The target is Grx2 from Pseudomonadota.

Target sequence: MELYVYDHCPYCVRAMMIFGLKNIPFKKHVLLNDDEETPIRLVGKKVVPILVKEDGTAMPESLDIVKYIDAHYGEAILQTAVRPEIEALLAEITSYSNYLLMPRFVKLDLAEFATQSAIDYFTKKKTDYVGDFTQHFNNTPTYLARLTQDLEKLSALVMGETSLNQHLSFEDILVFPLLRNLTCVKGLRFPARLEKYIKRLSELSKVELYTSQAI

Starting minibinder sequence: VDADLDEWELFEYNMDYEEAIDFLARKFAEELAGLSPDEKREEAKRMYRELYEEYEAYKARRRR

Modelled complex:
Amino acid sequence: MELYVYDHCPYCVRAMMIFGLKNIPFKKHVLLNDDEETPIRLVGKKVVPILVKEDGTAMPESLDIVKYIDAHYGEAILQTAVRPEIEALLAEITSYSNYLLMPRFVKLDLAEFATQSAIDYFTKKKTDYVGDFTQHFNNTPTYLARLTQDLEKLSALVMGETSLNQHLSFEDILVFPLLRNLTCVKGLRFPARLEKYIKRLSELSKVELYTSQAI
Amino acid sequence: VDADLDEWELFEYNMDYEEAIDFLARKFAEELAGLSPDEKREEAKRMYRELYEEYEAYKARRRR
Repeated sequence: MELYVYDHCPYCVRAMMIFGLKNIPFKKHVLLNDDEETPIRLVGKKVVPILVKEDGTAMPESLDIVKYIDAHYGEAILQTAVRPEIEALLAEITSYSNYLLMPRFVKLDLAEFATQSAIDYFTKKKTDYVGDFTQHFNNTPTYLARLTQDLEKLSALVMGETSLNQHLSFEDILVFPLLRNLTCVKGLRFPARLEKYIKRLSELSKVELYTSQAI
Repeated sequence: VDADLDEWELFEYNMDYEEAIDFLARKFAEELAGLSPDEKREEAKRMYRELYEEYEAYKARRRR
């Protein structure tokens, strides 16, 4: 099986997580961010992630991919319940987290940004609705102040060492991609319980953190 | 914020599909309250399809 992804895309992280969590081998294709041809050829539109199944059929939409892999490869491991308070915190953080993340993503050593053309493509597209990357980067202290409070609230909801709930669930699929991406933010300190969760789930899912590249 | 302006921004700026679905779920969180996570996702996808059709119809009228 093959996945077509951007490494930074939180929806792609959902798909990569379930493969790692179930120890399923796959071929990872990281597309240049300005590659429109490959996604359109596979699924008729520029989207990631894309799963190419063993029979050669292509499947978009991250949660459909996660459900498919969890159901069809070994025993299902994800509980389906998502606590309303987790959803609310995820929504709260997501309303501003891209102001921290997107200006940093184009500066990370990522294959989807291996060319200036790919960087310019992403920057132009995202600036249109996120706003100016340089201004947001310079406003990091304001966003970190808010984020620190929200991460304390999230830390209080962690029930397991390697799972937000008592067992692995769709909560982890929804939330870990955000937390993993936030490791690219220099000066952000995670509450101890979240930091342990992030490190352990990174190991279990085989999704690498951005800590060594933090800026 | 005017919902029609948010609709045009969603498609004018060509927001990524899954990002757009999450955006709609956040924007209409009160209207979606009480639904299961799967129901919320399906309702947000329904909203996206309706808004896309309205946007395409709007563009078609302006080309005339």

Every structure and outcome described here comes from a computer prediction of the interface, and none was measured at the bench.

Trial 1 made the mutation Y55W in helix 3 of the binder, and the design ranked better than the starting sequence. Neither the tyrosine nor the tryptophan kept a steady contact with the target, so the contacts did not explain the gain. The larger ring may have helped the binder's own packing. Y55W was carried forward into the baseline, the best design so far, against which each new trial was compared.

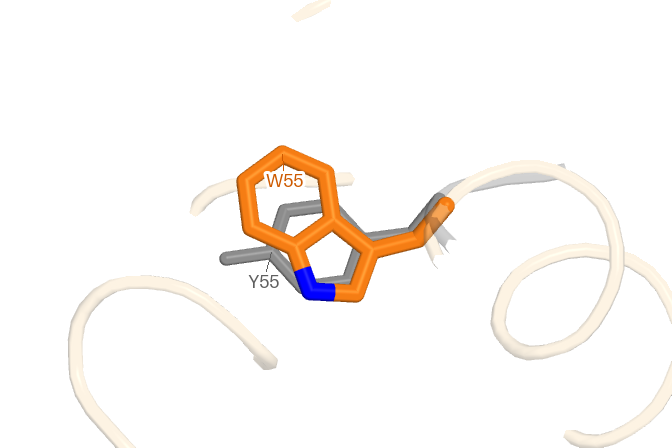
Y55W is shown with the old side chain in gray and the new one in orange, and no target residue, blue in these close-ups, is near enough to be drawn. Here and below, any dashes link polar atoms that lie close in one sampled model; some don't hold up in repeat predictions, and the text doesn't count them.

Trial 2 combined N14Q, D16Y and E18F, and ranked far worse. In the binder's loop, N14 had made a backbone hydrogen bond to target K125, and D16 had formed salt bridges with target K125 and K126. In helix 2, binder E18 had rested against target Y11, E61 and S62, hydrogen bonding to S62, including its backbone. The variant could not be placed on the target with confidence. Replacing acids with aromatic rings plausibly disrupted this polar network, but no single mutation could be blamed.

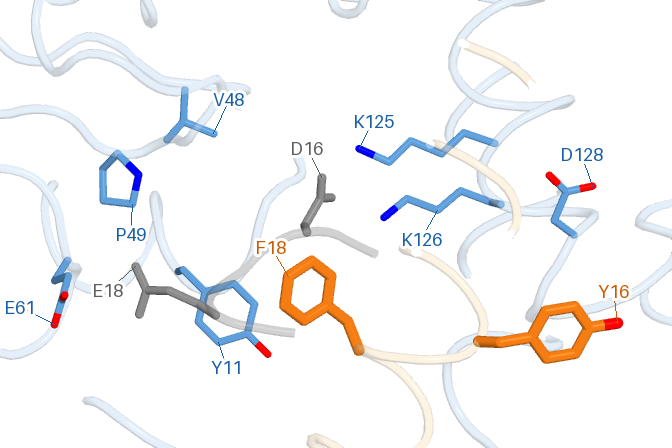
E18F and D16Y, with the variant laid onto the earlier design's pose, are shown near target Y11, E61, K125 and K126.

In trial 3, D16F, E18Q and R41K together ranked far below the baseline. Again the prediction found no reliable binding arrangement. Binder R41, in helix 3, had paired with target E61 and D64 and lain against L63, despite the like charge of target K67 nearby. Lysine kept the positive charge with a shorter reach, while the other mutations removed negative charges from the binder. Their separate effects could not be untangled.

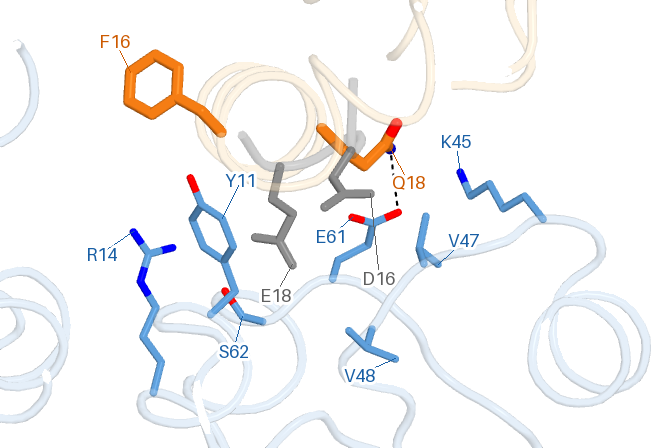
E18Q and D16F are shown with target Y11, R14, E61 and S62 among the surrounding residues.

Trial 4 introduced Y17F, E18D and K40E, and the result ranked far worse, with the binder's position left uncertain. Binder Y17, in helix 2, had only grazed target V47 and E61. E18D shortened the side chain that reached target S62, and K40E, in helix 3, put an acid where a lysine had paired with target E87. Lost reach and charge repulsion were both reasonable suspects.

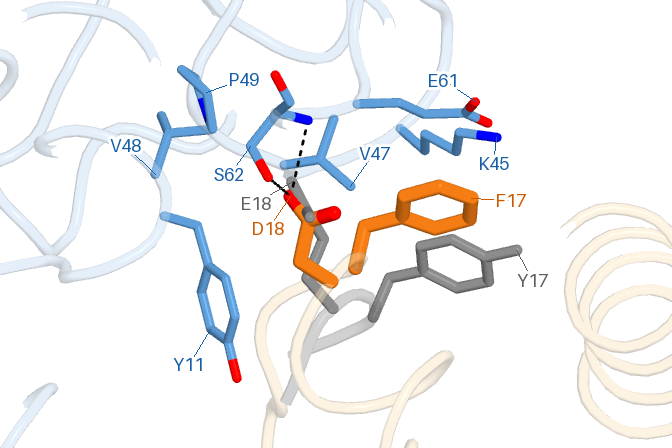
E18D and Y17F are shown beside target Y11, V47, E61 and S62.

Trial 5 tested R41M alone, which ranked worse. Methionine is long and flexible but uncharged. It gave up the arginine's salt bridges to target E61 and D64 and made only a glancing contact with L63. This suggested that pairing with those acids was worth more than any relief from the repulsion of target K67.

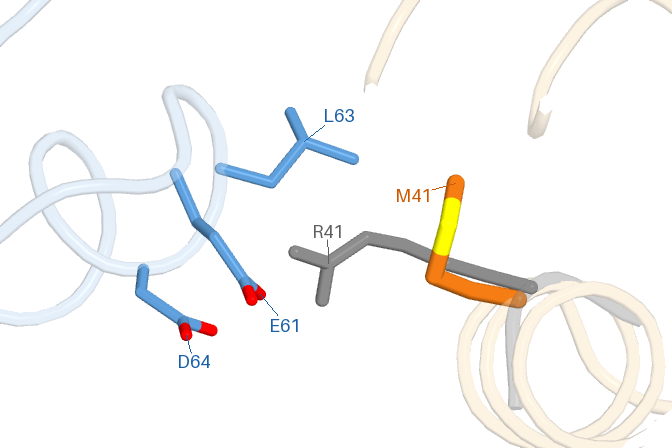
R41M is shown next to target E61, L63 and D64.

With D38P in trial 6, the design ranked far worse. The aspartate, near the start of binder helix 3, had formed a salt bridge with target K67, and the proline variant had no dependable placement on the target. Proline removes the charge, restricts the backbone and lacks an amide hydrogen. Here it also followed binder P37, so a distorted helix start may have added to the cost.

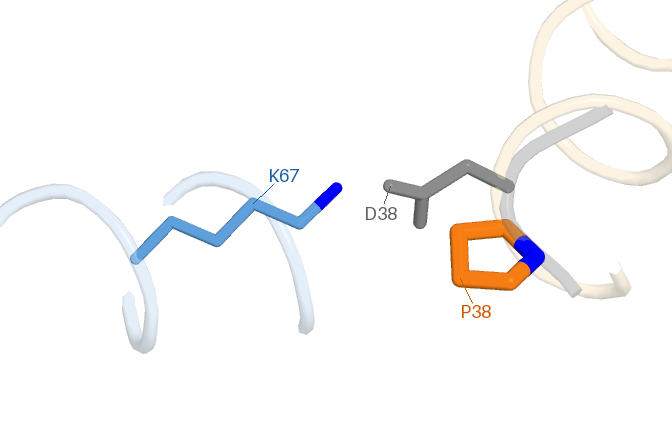
D38P is shown with target K67.

Trial 7 placed N14Y in the binder's loop, and it ranked far worse than the baseline. The tyrosine lay against target K125, but the backbone hydrogen bond to that residue disappeared. Farther away, binder R26 lost its contact with target T94. A bulky ring may have shifted the loop, and with it the way the binder sat.

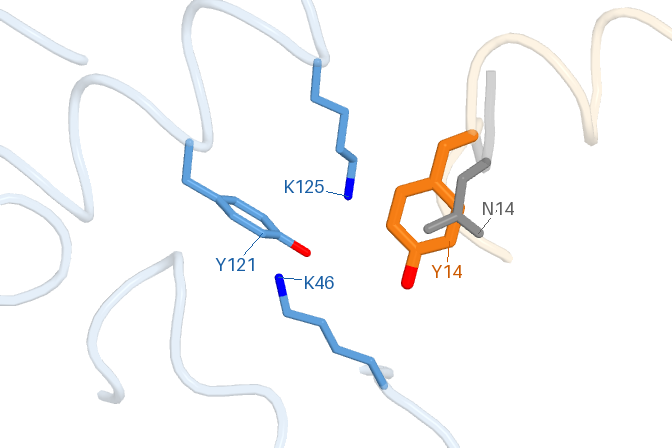
N14Y is shown among target K46, Y121 and K125.

The mutation in trial 8, E19L in binder helix 2, ranked far worse. The glutamate had formed a salt bridge with target K126 and had both hydrogen bonded to and packed against target Y129. Leucine preserved only the packing. Binder N14 gained some contact with target K125, while binder R26 came away from target T94. A nonpolar side chain apparently could not make up for the carboxylate's interactions.

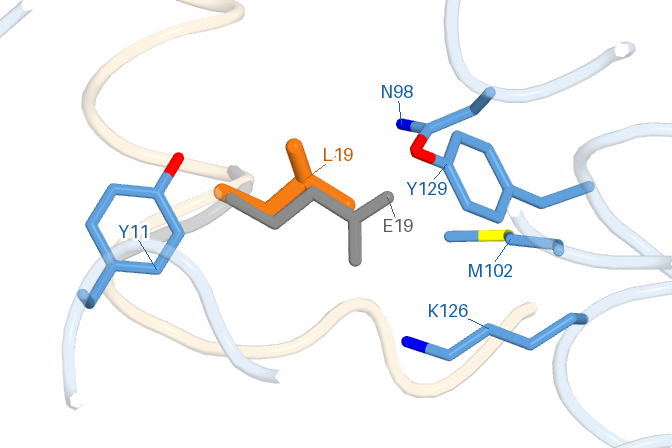
E19L is shown near target Y11, K126 and Y129.

Trial 9 tried E19V at the same position, and it too ranked far worse. Valine touched target Y11 but kept none of the contacts with K126 or Y129. Its branching also suits helices poorly, but leucine, a good helix former, had suffered as well. The simpler inference was that both variants missed the charge and hydrogen bonding of glutamate.

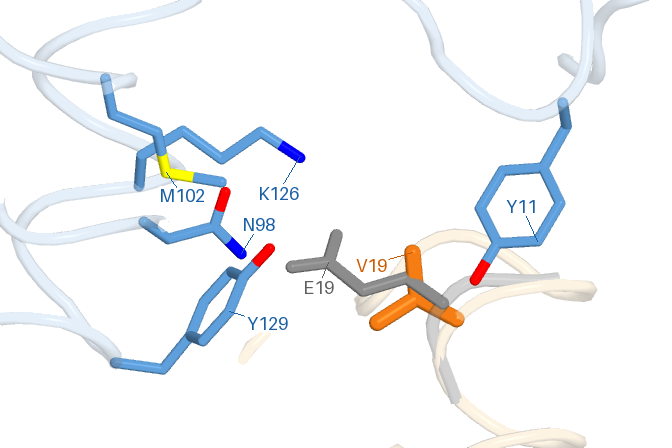
E19V is shown in the neighborhood of target Y11, K126 and Y129.

In trial 10, Y13W in binder helix 1 ranked worse. Tryptophan leaned on target D128 and Y129 just as tyrosine had, so the contacts offered no clear reason for the drop. The larger ring reached no new partner.

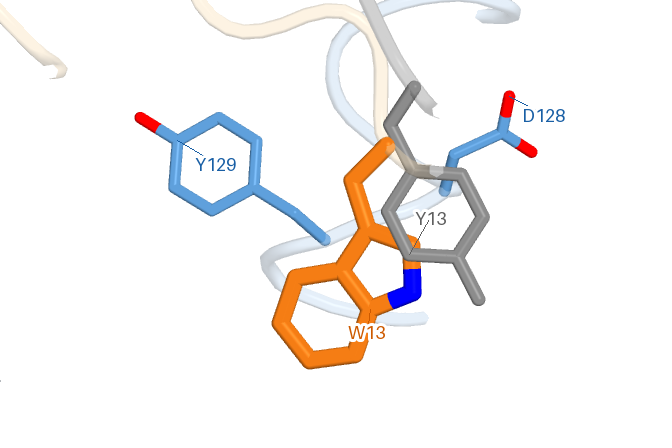
Y13W is shown beside target D128 and Y129.

Trial 11 made P37L at the start of binder helix 3, and the design ranked better. Proline had touched target V82, in a loop, whereas leucine reached target F170 and L174, on a helix. Those nonpolar side chains are natural partners for leucine, and covering them was the likely source of the gain. The baseline now carried Y55W and P37L.

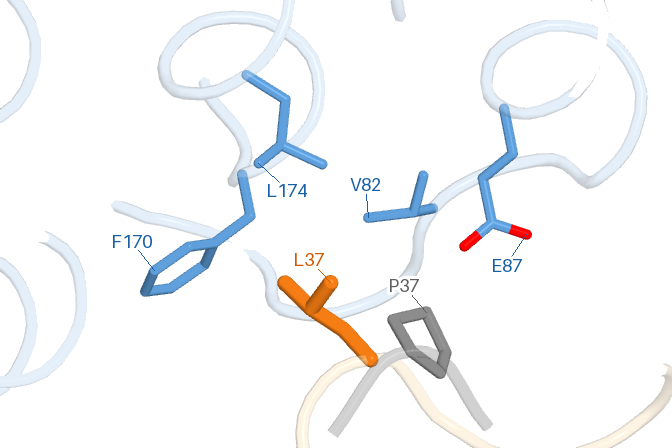
P37L is shown with target V82, E87, F170 and L174.

Y17L, the mutation in trial 12, ranked worse than this new baseline. The binder's tyrosine had rested on target E61, while leucine lay against target K45 and V47 instead. Binder R26 again lost touch with target T94. The new contacts did not seem to compensate, perhaps because the binder settled slightly differently.

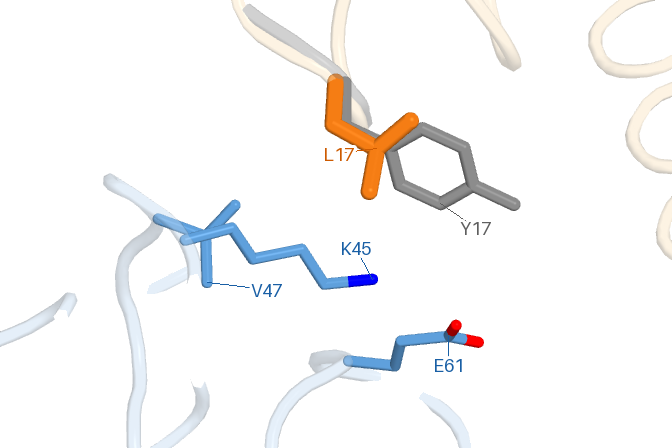
Y17L is shown near target K45, V47 and E61.

Trial 13 brought N14D, M15I and F23I together, and they ranked better. Binder D14 retained the backbone hydrogen bond to target K125 and added packing and a salt bridge with it. Next to it in the loop, I15 lay on target Y129 as methionine had. Position 23, in binder helix 2, had no steady target contact before or after. Elsewhere, binder V1 gained contact with target Y99, and binder E19 with target Y11. Aspartate is about the size of asparagine and complements a lysine, which made it an appealing explanation, but no variant isolated its effect. All three mutations joined the baseline.

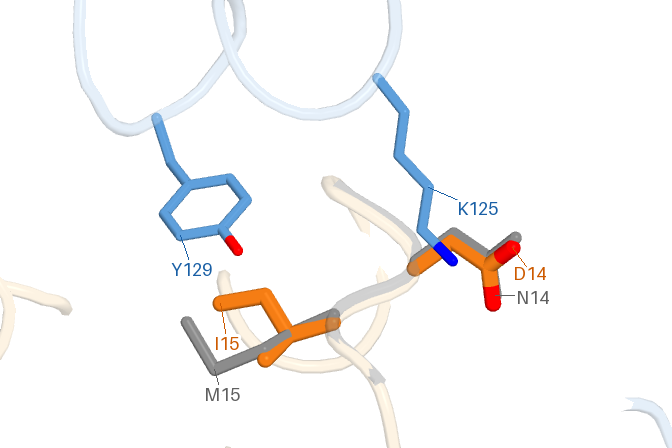
N14D and M15I are shown with target K125 and Y129.

Trial 14 changed binder E18 alone, and E18M ranked far worse. Methionine still fitted against target Y11, E61 and S62, but the hydrogen bonds to S62 were gone, and binder E19 lost its contact with target Y11. Filling the space was evidently not enough. The position appeared to need a well-placed carboxylate, which was consistent with the earlier combinations containing phenylalanine, glutamine or the shorter aspartate, although those could not establish it.

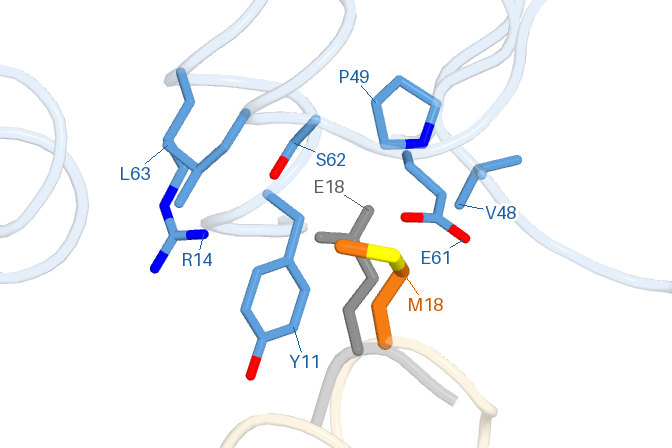
E18M is shown among target Y11, R14, E61 and S62.

In trial 15, Y13L ranked about level with the baseline and was not adopted. The binder's leucine kept the contact with target D128 and let go of Y129. Taken with Y13W, this suggested that position 13 could spare its aromatic ring more easily than it could take a larger one.

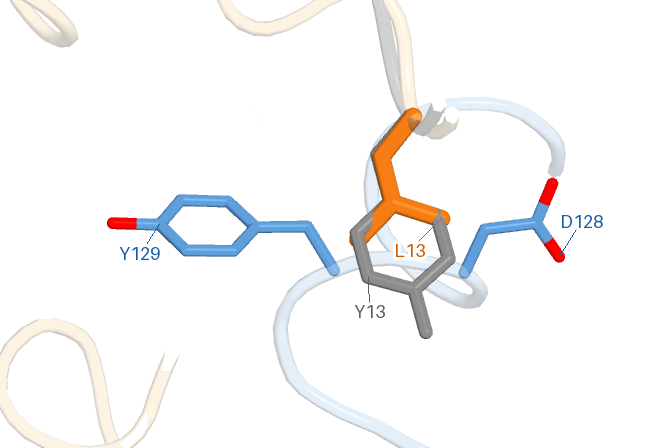
Y13L is shown next to target D128 and Y129.

The best design overall came from trial 13 and carried N14D, M15I, F23I, P37L and Y55W. It ranked far better than the starting design, and its interface was predicted with confidence.

Final sequence: VDADLDEWELFEYDIDYEEAIDILARKFAEELAGLSLDEKREEAKRMYRELYEEWEAYKARRRR

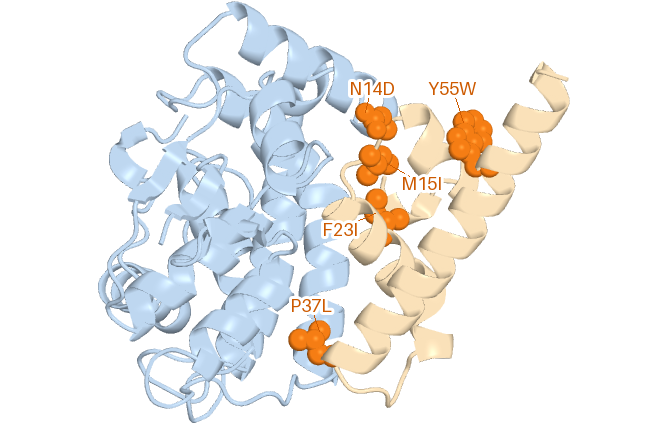
The whole final complex is shown with the target in pale blue, the binder in pale orange and the side chains that differ from the start as orange spheres.

For this target, the predictions favored a binder with precisely placed charged side chains. The clearest preferences were for glutamate at binder position 18, hydrogen bonding to target S62, and at position 19, engaging target K126 and Y129. Binder D14 and D16 complemented target K125 and K126, though neither was tested alone. Along helix 3, the favored design set D38 against target K67, K40 against target E87 and R41 against target E61 and D64. Binder D22, R26 and K45 also contacted the target but were never varied.

Nonpolar bulk was favored where it met a nonpolar surface, as with binder L37 on target F170 and L174. Binder position 13 accepted tyrosine or leucine, position 17 preferred tyrosine to leucine, and tryptophan at 55 helped without steady target contact. The predictions argued against nonpolar replacements at binder positions 18, 19 and 41, tryptophan at 13, tyrosine at 14 and proline at 38.